# Nanobody design against S-adenosylmethionine:tRNA-ribosyltransferase-isomerase

The target is S-adenosylmethionine:tRNA-ribosyltransferase-isomerase from Rhodanobacteraceae, possibly a single domain of it.

Target sequence: MIRRADPPRQIPVFMVQLPDDELSDTIRACVLQMLGARGTGTTIDIHDAARSVALRIGCDWRDLMRPLRTVATTMIEAGILDATQGEAAVDIRHARGPVRLRLREAAPAWPD

Starting nanobody, numbered sequentially along the chain: QVQLVESGGGLVQAGGSLRLSCAASGSISNILVMGWYRQAPGKQRELVATITSDGDTYYADSVKGRFTISRDNAKNTVYLQMNSLKPEDTAVYYCRHLFEYRYIVYYYWGQGTQVTVSS

Predicted starting complex, target first:
Amino acid sequence: MIRRADPPRQIPVFMVQLPDDELSDTIRACVLQMLGARGTGTTIDIHDAARSVALRIGCDWRDLMRPLRTVATTMIEAGILDATQGEAAVDIRHARGPVRLRLREAAPAWPD
Amino acid sequence: QVQLVESGGGLVQAGGSLRLSCAASGSISNILVMGWYRQAPGKQRELVATITSDGDTYYADSVKGRFTISRDNAKNTVYLQMNSLKPEDTAVYYCRHLFEYRYIVYYYWGQGTQVTVSS
Repeated sequence: MIRRADPPRQIPVFMVQLPDDELSDTIRACVLQMLGARGTGTTIDIHDAARSVALRIGCDWRDLMRPLRTVATTMIEAGILDATQGEAAVDIRHARGPVRLRLREAAPAWPD
Repeated sequence: QVQLVESGGGLVQAGGSLRLSCAASGSISNILVMGWYRQAPGKQRELVATITSDGDTYYADSVKGRFTISRDNAKNTVYLQMNSLKPEDTAVYYCRHLFEYRYIVYYYWGQGTQVTVSS
């Protein structure tokens, strides 16, 4: 019987559940990578973001919709993202129908 | 302060190859995306290729199959191998890194390196 060479070889083949803080960090990183890896003005469907995170951590993407919406809302409130429907920016808390996320092109603040 | 330094540009005949490098000076943690952009005279800056910290790559349609992006994590360096170069690839090539810290997105840009492809 052959195990994957990932770090914990003796862990049974079960889905690994991340802590809430770690899950939020993973969602944020994944969304930023998806948006930042493509051209300016790129949008992503929120369900595709959930599927990408689910693939990374090994879970059902449907279980990620609630935490993803929470993290996306936080990122929008922080000025990192916009939510859009078509060309219009929308309030994700009140939008009807499909919502896409877009990286806001704000001037960067340097860390030091 | 962090600086990105590009190298490897120059003049090359059509069909030739160049390899661009982008090294980061200073300390950056949690880089999420590294990539290359280019700007030809009279045109807007455009994305060429990106690579995420976990190794996923993306290419503009105009360079797929000819350009390869790669990274060396130990050196904090990203590379662009450019093969089968065309005069249309003539541009200033810019390195860009993206990272996030405490909900602020940071972009670092290099100063650019000229690539000129003669017919």

All structures and outcomes here are computational predictions, and none has been measured in an experiment.

## 1. Y58L and Y103P

How does the starting nanobody fare with Y58L in CDR2 and Y103P in CDR3?

The mutant ranks lower, so the starting design remains the incumbent. Originally, binder Y58 rests against target R38, and binder Y103 against target R28, T74, A78 and I80. The mutant cannot be placed reliably on the target. Losing two broad aromatic surfaces may be responsible, as may proline's constraint on the loop, but neither change is tested alone.

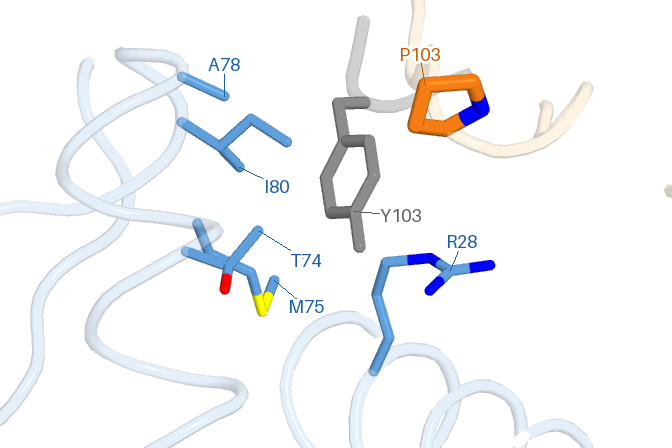
Y103P is overlaid on the starting pose near target R28, T74, A78 and I80, with the old side chain gray, the new one orange and target residues blue. Dashes in these pictures mark polar contacts in a single prediction; the discussion ignores those that don't recur across predictions.

## 2. Y103R and Y107W

What follows from pairing Y103R with Y107W, both in CDR3?

Predicted binding is improved, and this mutant becomes the incumbent. Binder R103 gives up tyrosine's contacts with target T74, A78 and I80 for a salt bridge to D25 and a backbone hydrogen bond with R28, despite that arginine's like charge. Binder Y107 only grazed target L103 and E105, whereas the larger W107 lies against G39 and L103.

The nanobody also repositions. Its Y37 and R96 now hydrogen-bond to target T40 and its V2 reaches W110, while R96 releases target G36 and V33 leaves A37. The gain belongs to the two changes jointly.

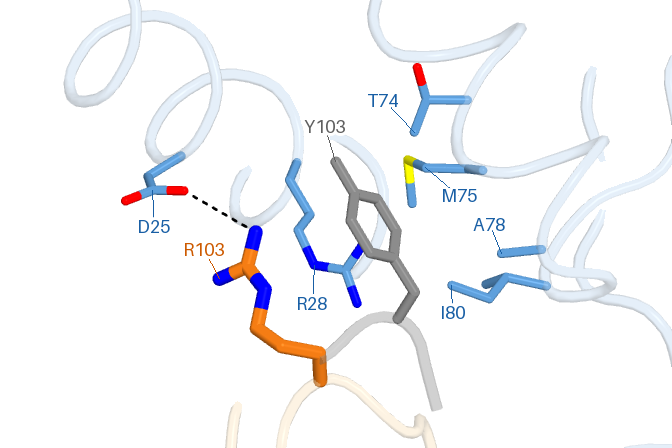
Y103R is shown with target D25, R28, T74, A78 and I80.

## 3. E100D

Does shortening a CDR3 acid through E100D make a difference?

Predicted binding is essentially unchanged, and the incumbent keeps E100. Aspartate preserves the salt bridge to target R28 and adds close contact with target R28 and L32. Either length of acid appears able to serve this arginine.

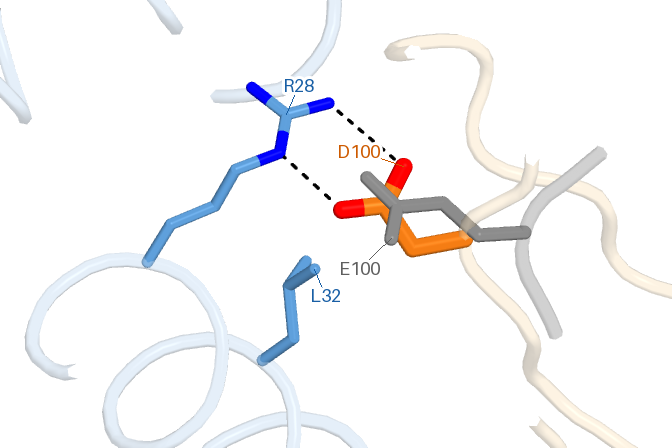
E100D is shown with target R28 and L32.

## 4. F99Y

What happens when F99Y adds a hydroxyl to a CDR3 ring?

The mutant is predicted to bind worse and is set aside. Binder F99 sits against target W110, but tyrosine finds no lasting partner. Binder V2 also loses W110, and binder I104 loses target P108. The polar hydroxyl may disturb how the loop settles against this stretch of the target.

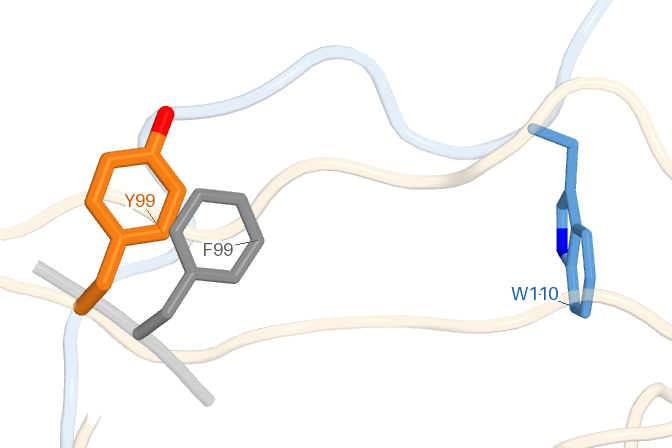
F99Y is shown with target W110.

## 5. R96D

How does a charge reversal at the base of CDR3, R96D, compare with the incumbent?

It ranks far lower and is discarded. Binder R96 hydrogen-bonds to target T40 and forms a salt bridge with target E105. With aspartate, no dependable binding arrangement emerges. A short acid probably cannot span the same distance and would face a like charge in E105.

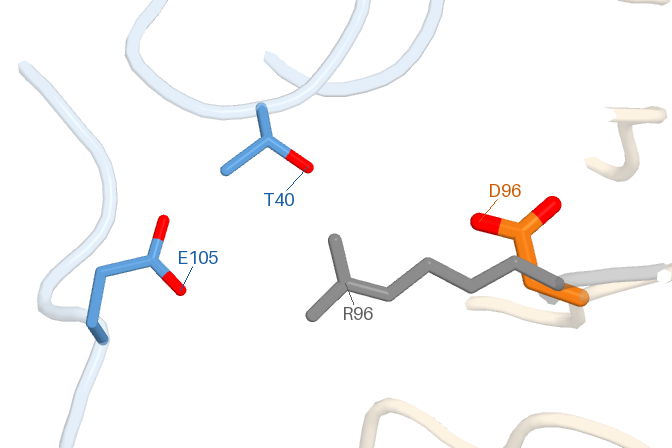
R96D is overlaid on the incumbent's pose beside target T40 and E105.

## 6. W107E

What is the effect of W107E in CDR3?

Predicted binding is sharply reduced, so W107 stays. Tryptophan covers target G39 and L103, while glutamate meets only target A106. The nanobody moves, losing both hydrogen bonds to target T40 and the contact between its V2 and target W110. Several contacts of the starting design return, including the bond from binder R96 to the backbone of target G36. This suggests that the large ring helps hold the newer orientation.

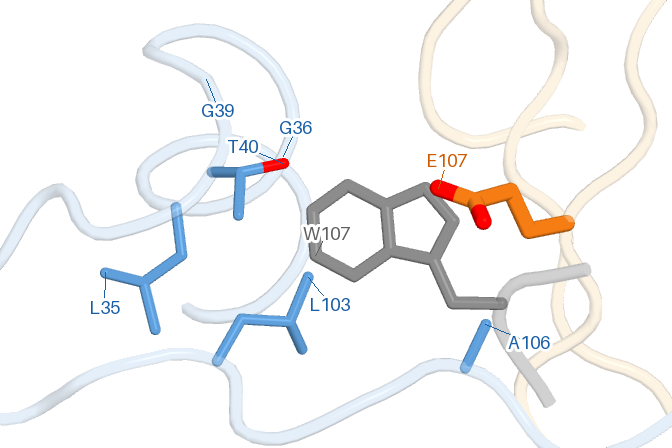
W107E is shown with target G39, T40, L103 and A106.

## 7. D54E and Y106W

Where does a mutant with D54E in CDR2 and Y106W in CDR3 rank?

It ranks worse than the incumbent, and neither change is kept. Binder E54 retains the salt bridge to target R56. Binder Y106 lay against target P108 and W110, whereas W106 touches A109, W110 and P111 and hydrogen-bonds to the backbone of P108 and A109. Elsewhere, binder E100 loses its salt bridge to target R28, and binder Y37 its bond to the T40 backbone. Those losses may outweigh the local gains, though neither change can be singled out.

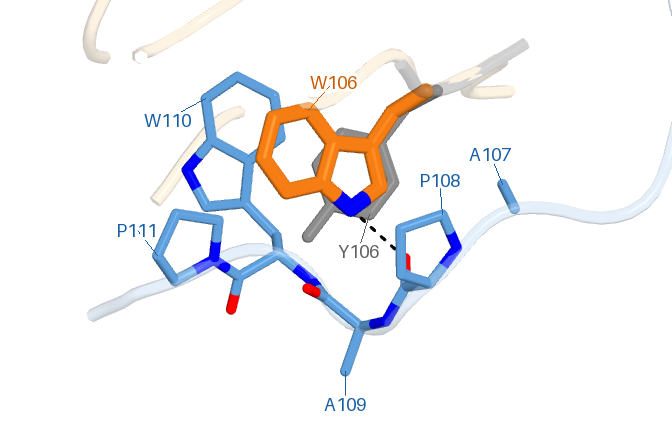
Y106W is shown with target P108, A109, W110 and P111.

## 8. Y58E

How does the design respond to an acid in CDR2, through Y58E?

The mutant is predicted to bind far worse and is dropped. Binder Y58 lies against target R38, but glutamate forms no salt bridge there and merely brushes A37. Binder L47 also loses R38, and binder Y37 its bond to the target T40 backbone. R38 seems to offer a surface to lean on, so an opposite charge alone is not enough.

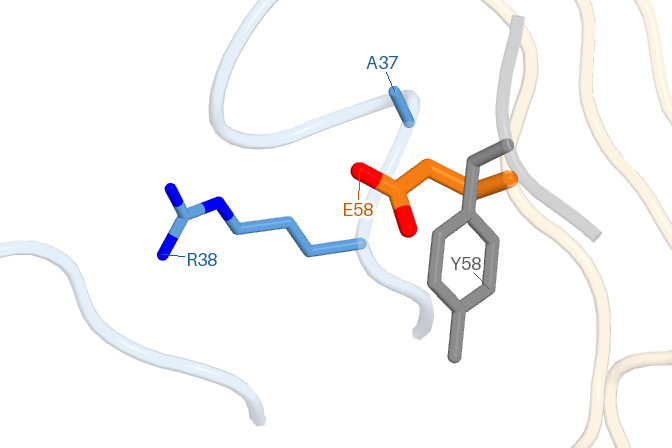
Y58E is shown with target A37 and R38.

## 9. D54T and E100Y

What results from combining D54T in CDR2 with E100Y in CDR3?

Predicted binding is greatly reduced, and the incumbent stands. Binder T54 loses the salt bridge to target R56 and only skims Q33. Binder Y100 replaces the salt bridge to target R28 with hydrogen bonds to D25 and R28, and touches target L32. Binder R103's bridge to D25 disappears too, as do the binder's Y37 bond to target T40 and I104 contact with target P108. Removing both acids plausibly explains the drop, but their shares are unknown.

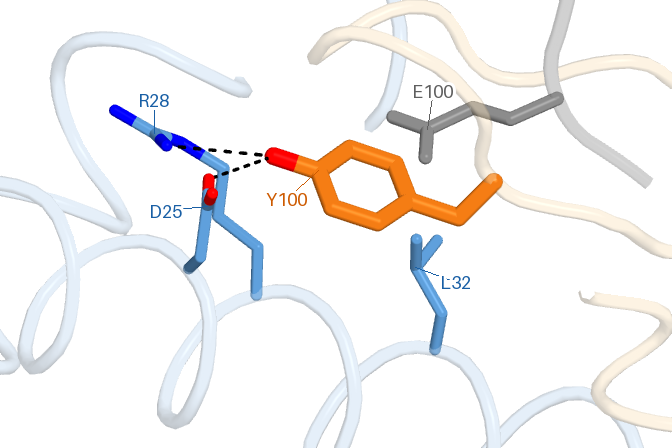
E100Y is shown with target D25, R28 and L32.

## 10. Y58M

How does methionine fare in CDR2, with Y58M?

This mutant ranks higher and takes over as the incumbent. Like tyrosine, binder M58 rests against target R38. Binder Y37 gains a further hydrogen bond to target T40, although binder L47 loses touch with R38. A flexible, uncharged chain may fit along the arginine's hydrocarbon portion better than a rigid ring or an acid does.

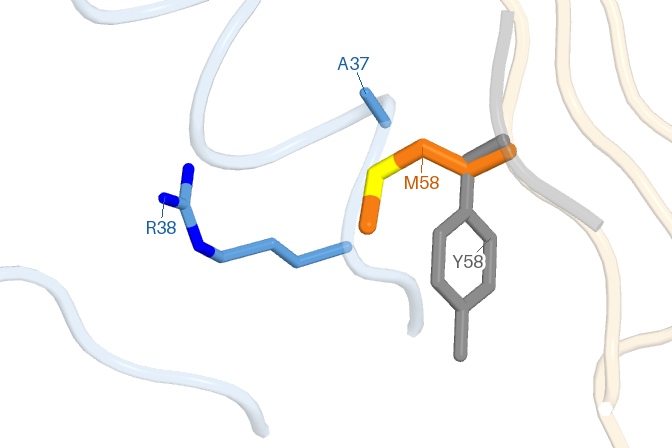
Y58M is shown with target A37 and R38.

## 11. F99L and I104G

What do two smaller CDR3 residues, F99L and I104G, do together?

The mutant ranks lower, so both are left behind. Binder L99 does not sustain phenylalanine's contact with target W110. Binder G104 gives up isoleucine's contact with target P108 and scarcely reaches R28. Binder W107 slides from target G39 to G36, and binder Y37 loses its bonds to T40. Less nonpolar surface and a looser loop are both plausible causes, and this pair cannot separate them.

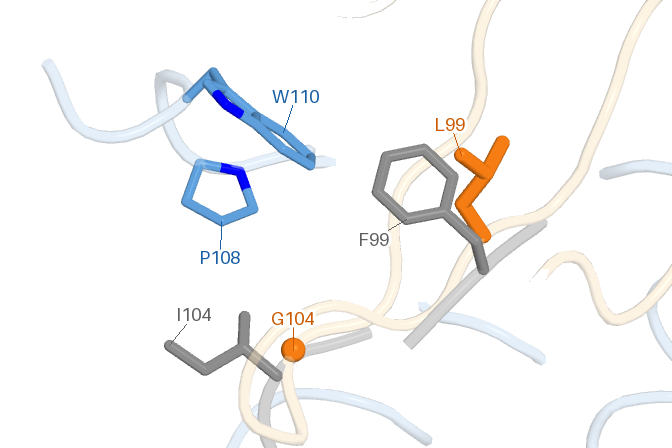
F99L and I104G are shown with target P108 and W110.

## 12. R103K

Does the choice of basic residue matter when R103K is made in CDR3?

Predicted binding is about the same, and R103 is retained. Lysine keeps the backbone hydrogen bond with target R28 but lacks both the salt bridge to target D25 and the close approach of like charges at R28. These effects may cancel, or the bridge may contribute little.

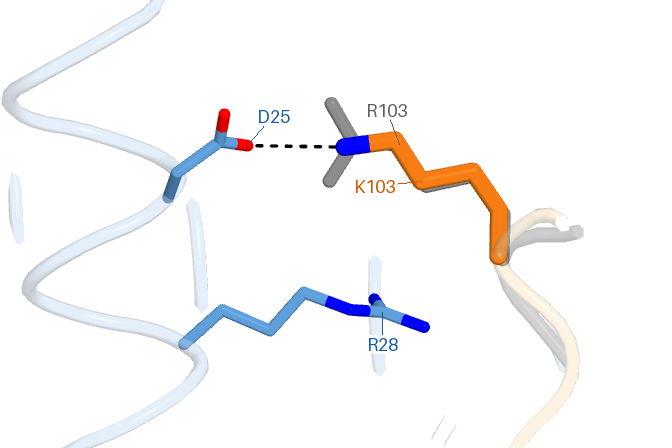
R103K is shown with target D25 and R28.

## 13. L32F

What comes of enlarging a CDR1 side chain with L32F?

The mutant is predicted to bind better and becomes the incumbent. The binder's leucine touches the target's own L32, and phenylalanine keeps that contact while extending to target A29. Binder I104 also gains target P111. The broader ring probably covers this nonpolar patch of helix more fully.

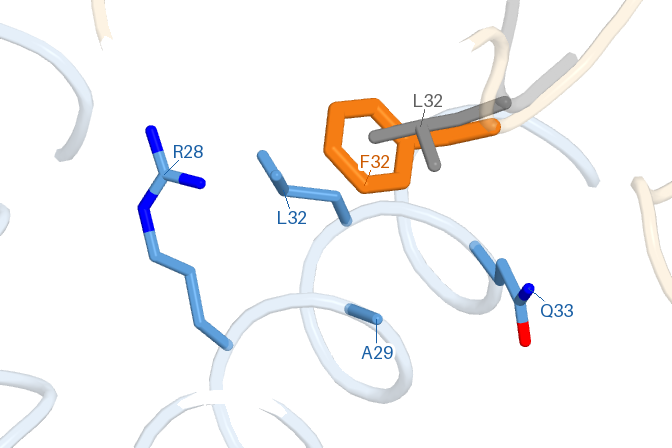
The binder's L32F is shown with target R28, A29, L32 and Q33.

## 14. E100L

How does a nonpolar residue in CDR3, introduced by E100L, compare?

It ranks far worse, so E100 stays. The salt bridge to target R28 vanishes, and leucine makes no persistent contact in its place. The nanobody shifts, with its Q1 and Y101 leaving target W110 and its M58 leaving target A37. Since aspartate is tolerated and this single change is not, negative charge appears to be what position 100 needs.

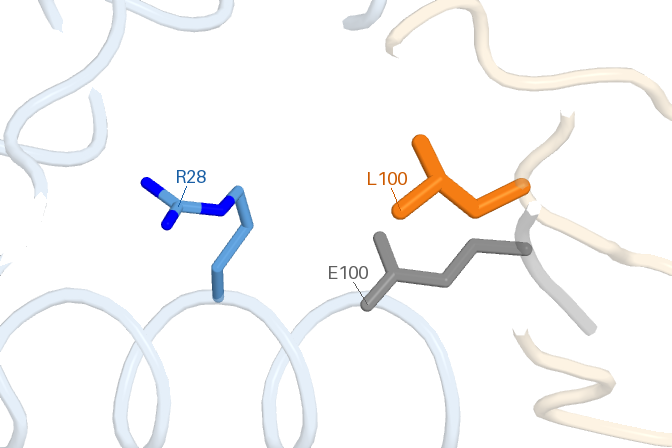
E100L is shown with target R28.

## 15. S53G

What is the result of removing a CDR2 side chain with S53G?

Predicted binding is effectively unchanged, and the incumbent keeps S53. Serine's hydrogen bond to target Q33 is lost, but neighboring binder D54 forms one instead, which may compensate. Binder V2, F99 and Y101 all lose target W110 without an evident penalty, something the contacts leave unexplained.

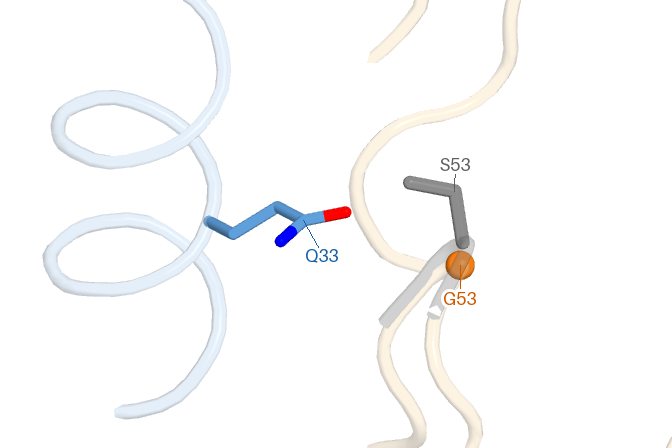
S53G is shown with target Q33.

## 16. S53E

How does a longer, charged side chain at that CDR2 position, S53E, perform?

The mutant ranks about level with the incumbent and is not adopted. Glutamate hydrogen-bonds to target Q33 as serine does, and also lies against it. With glycine, serine and glutamate all comparable, position 53 appears permissive.

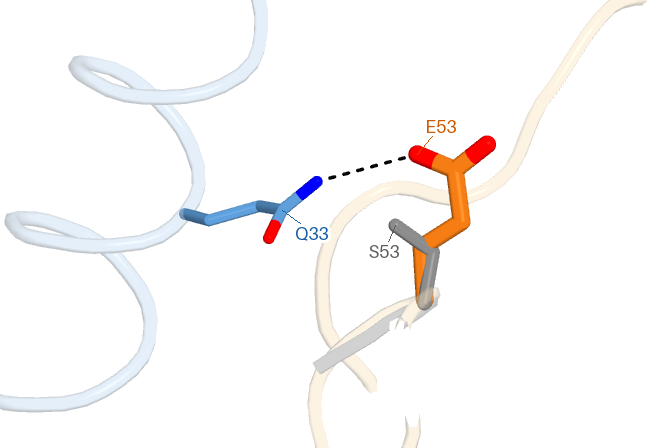
S53E is shown with target Q33.

## What this target wants from a binder

The best design is mutant 13, which carries L32F, Y58M, Y103R and Y107W. It ranks far higher than the starting nanobody, and its interface is predicted with confidence.

Final sequence: QVQLVESGGGLVQAGGSLRLSCAASGSISNIFVMGWYRQAPGKQRELVATITSDGDTMYADSVKGRFTISRDNAKNTVYLQMNSLKPEDTAVYYCRHLFEYRRIVYWYWGQGTQVTVSS

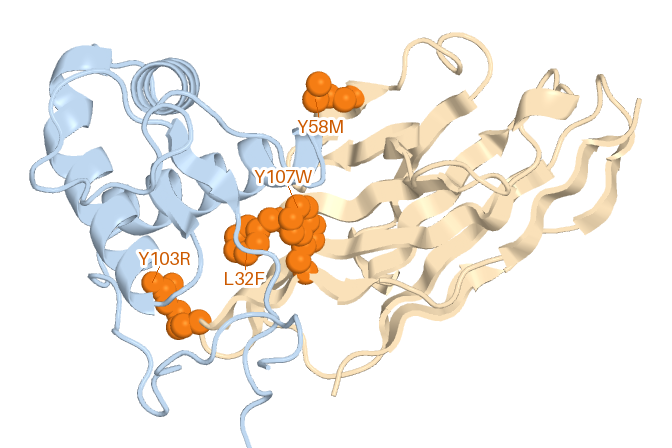
The final complex shows the target in pale blue, the binder in pale orange and the side chains that differ from the start as orange spheres.

The predictions favor two charged anchors in CDR3: glutamate or aspartate at binder position 100, facing target R28, and arginine at 96, engaging target T40 and E105. Binder D54 pairs with target R56, although its value is never tested alone. Binder Y37 also bonds to T40, a link that many lower-ranked mutants lose.

Around these anchors, the predictions favor well-fitted, largely nonpolar side chains: tryptophan at binder 107 against target G39 and L103, phenylalanine at 32 over target A29 and L32, methionine at 58 along target A37 and R38, and phenylalanine at 99 beside target W110. Binder 103 accepts arginine or lysine, and 53 accepts all three residues tried.

They disfavor acids at binder 58, 96 and 107, loss of the charge at 100, and tyrosine at 99. Proline at 103, glycine at 104 and tryptophan at 106 appear only in lower-ranked pairs, so the case against each is less certain. Extra local contacts are no guarantee of better predicted binding, particularly when established ones are lost elsewhere.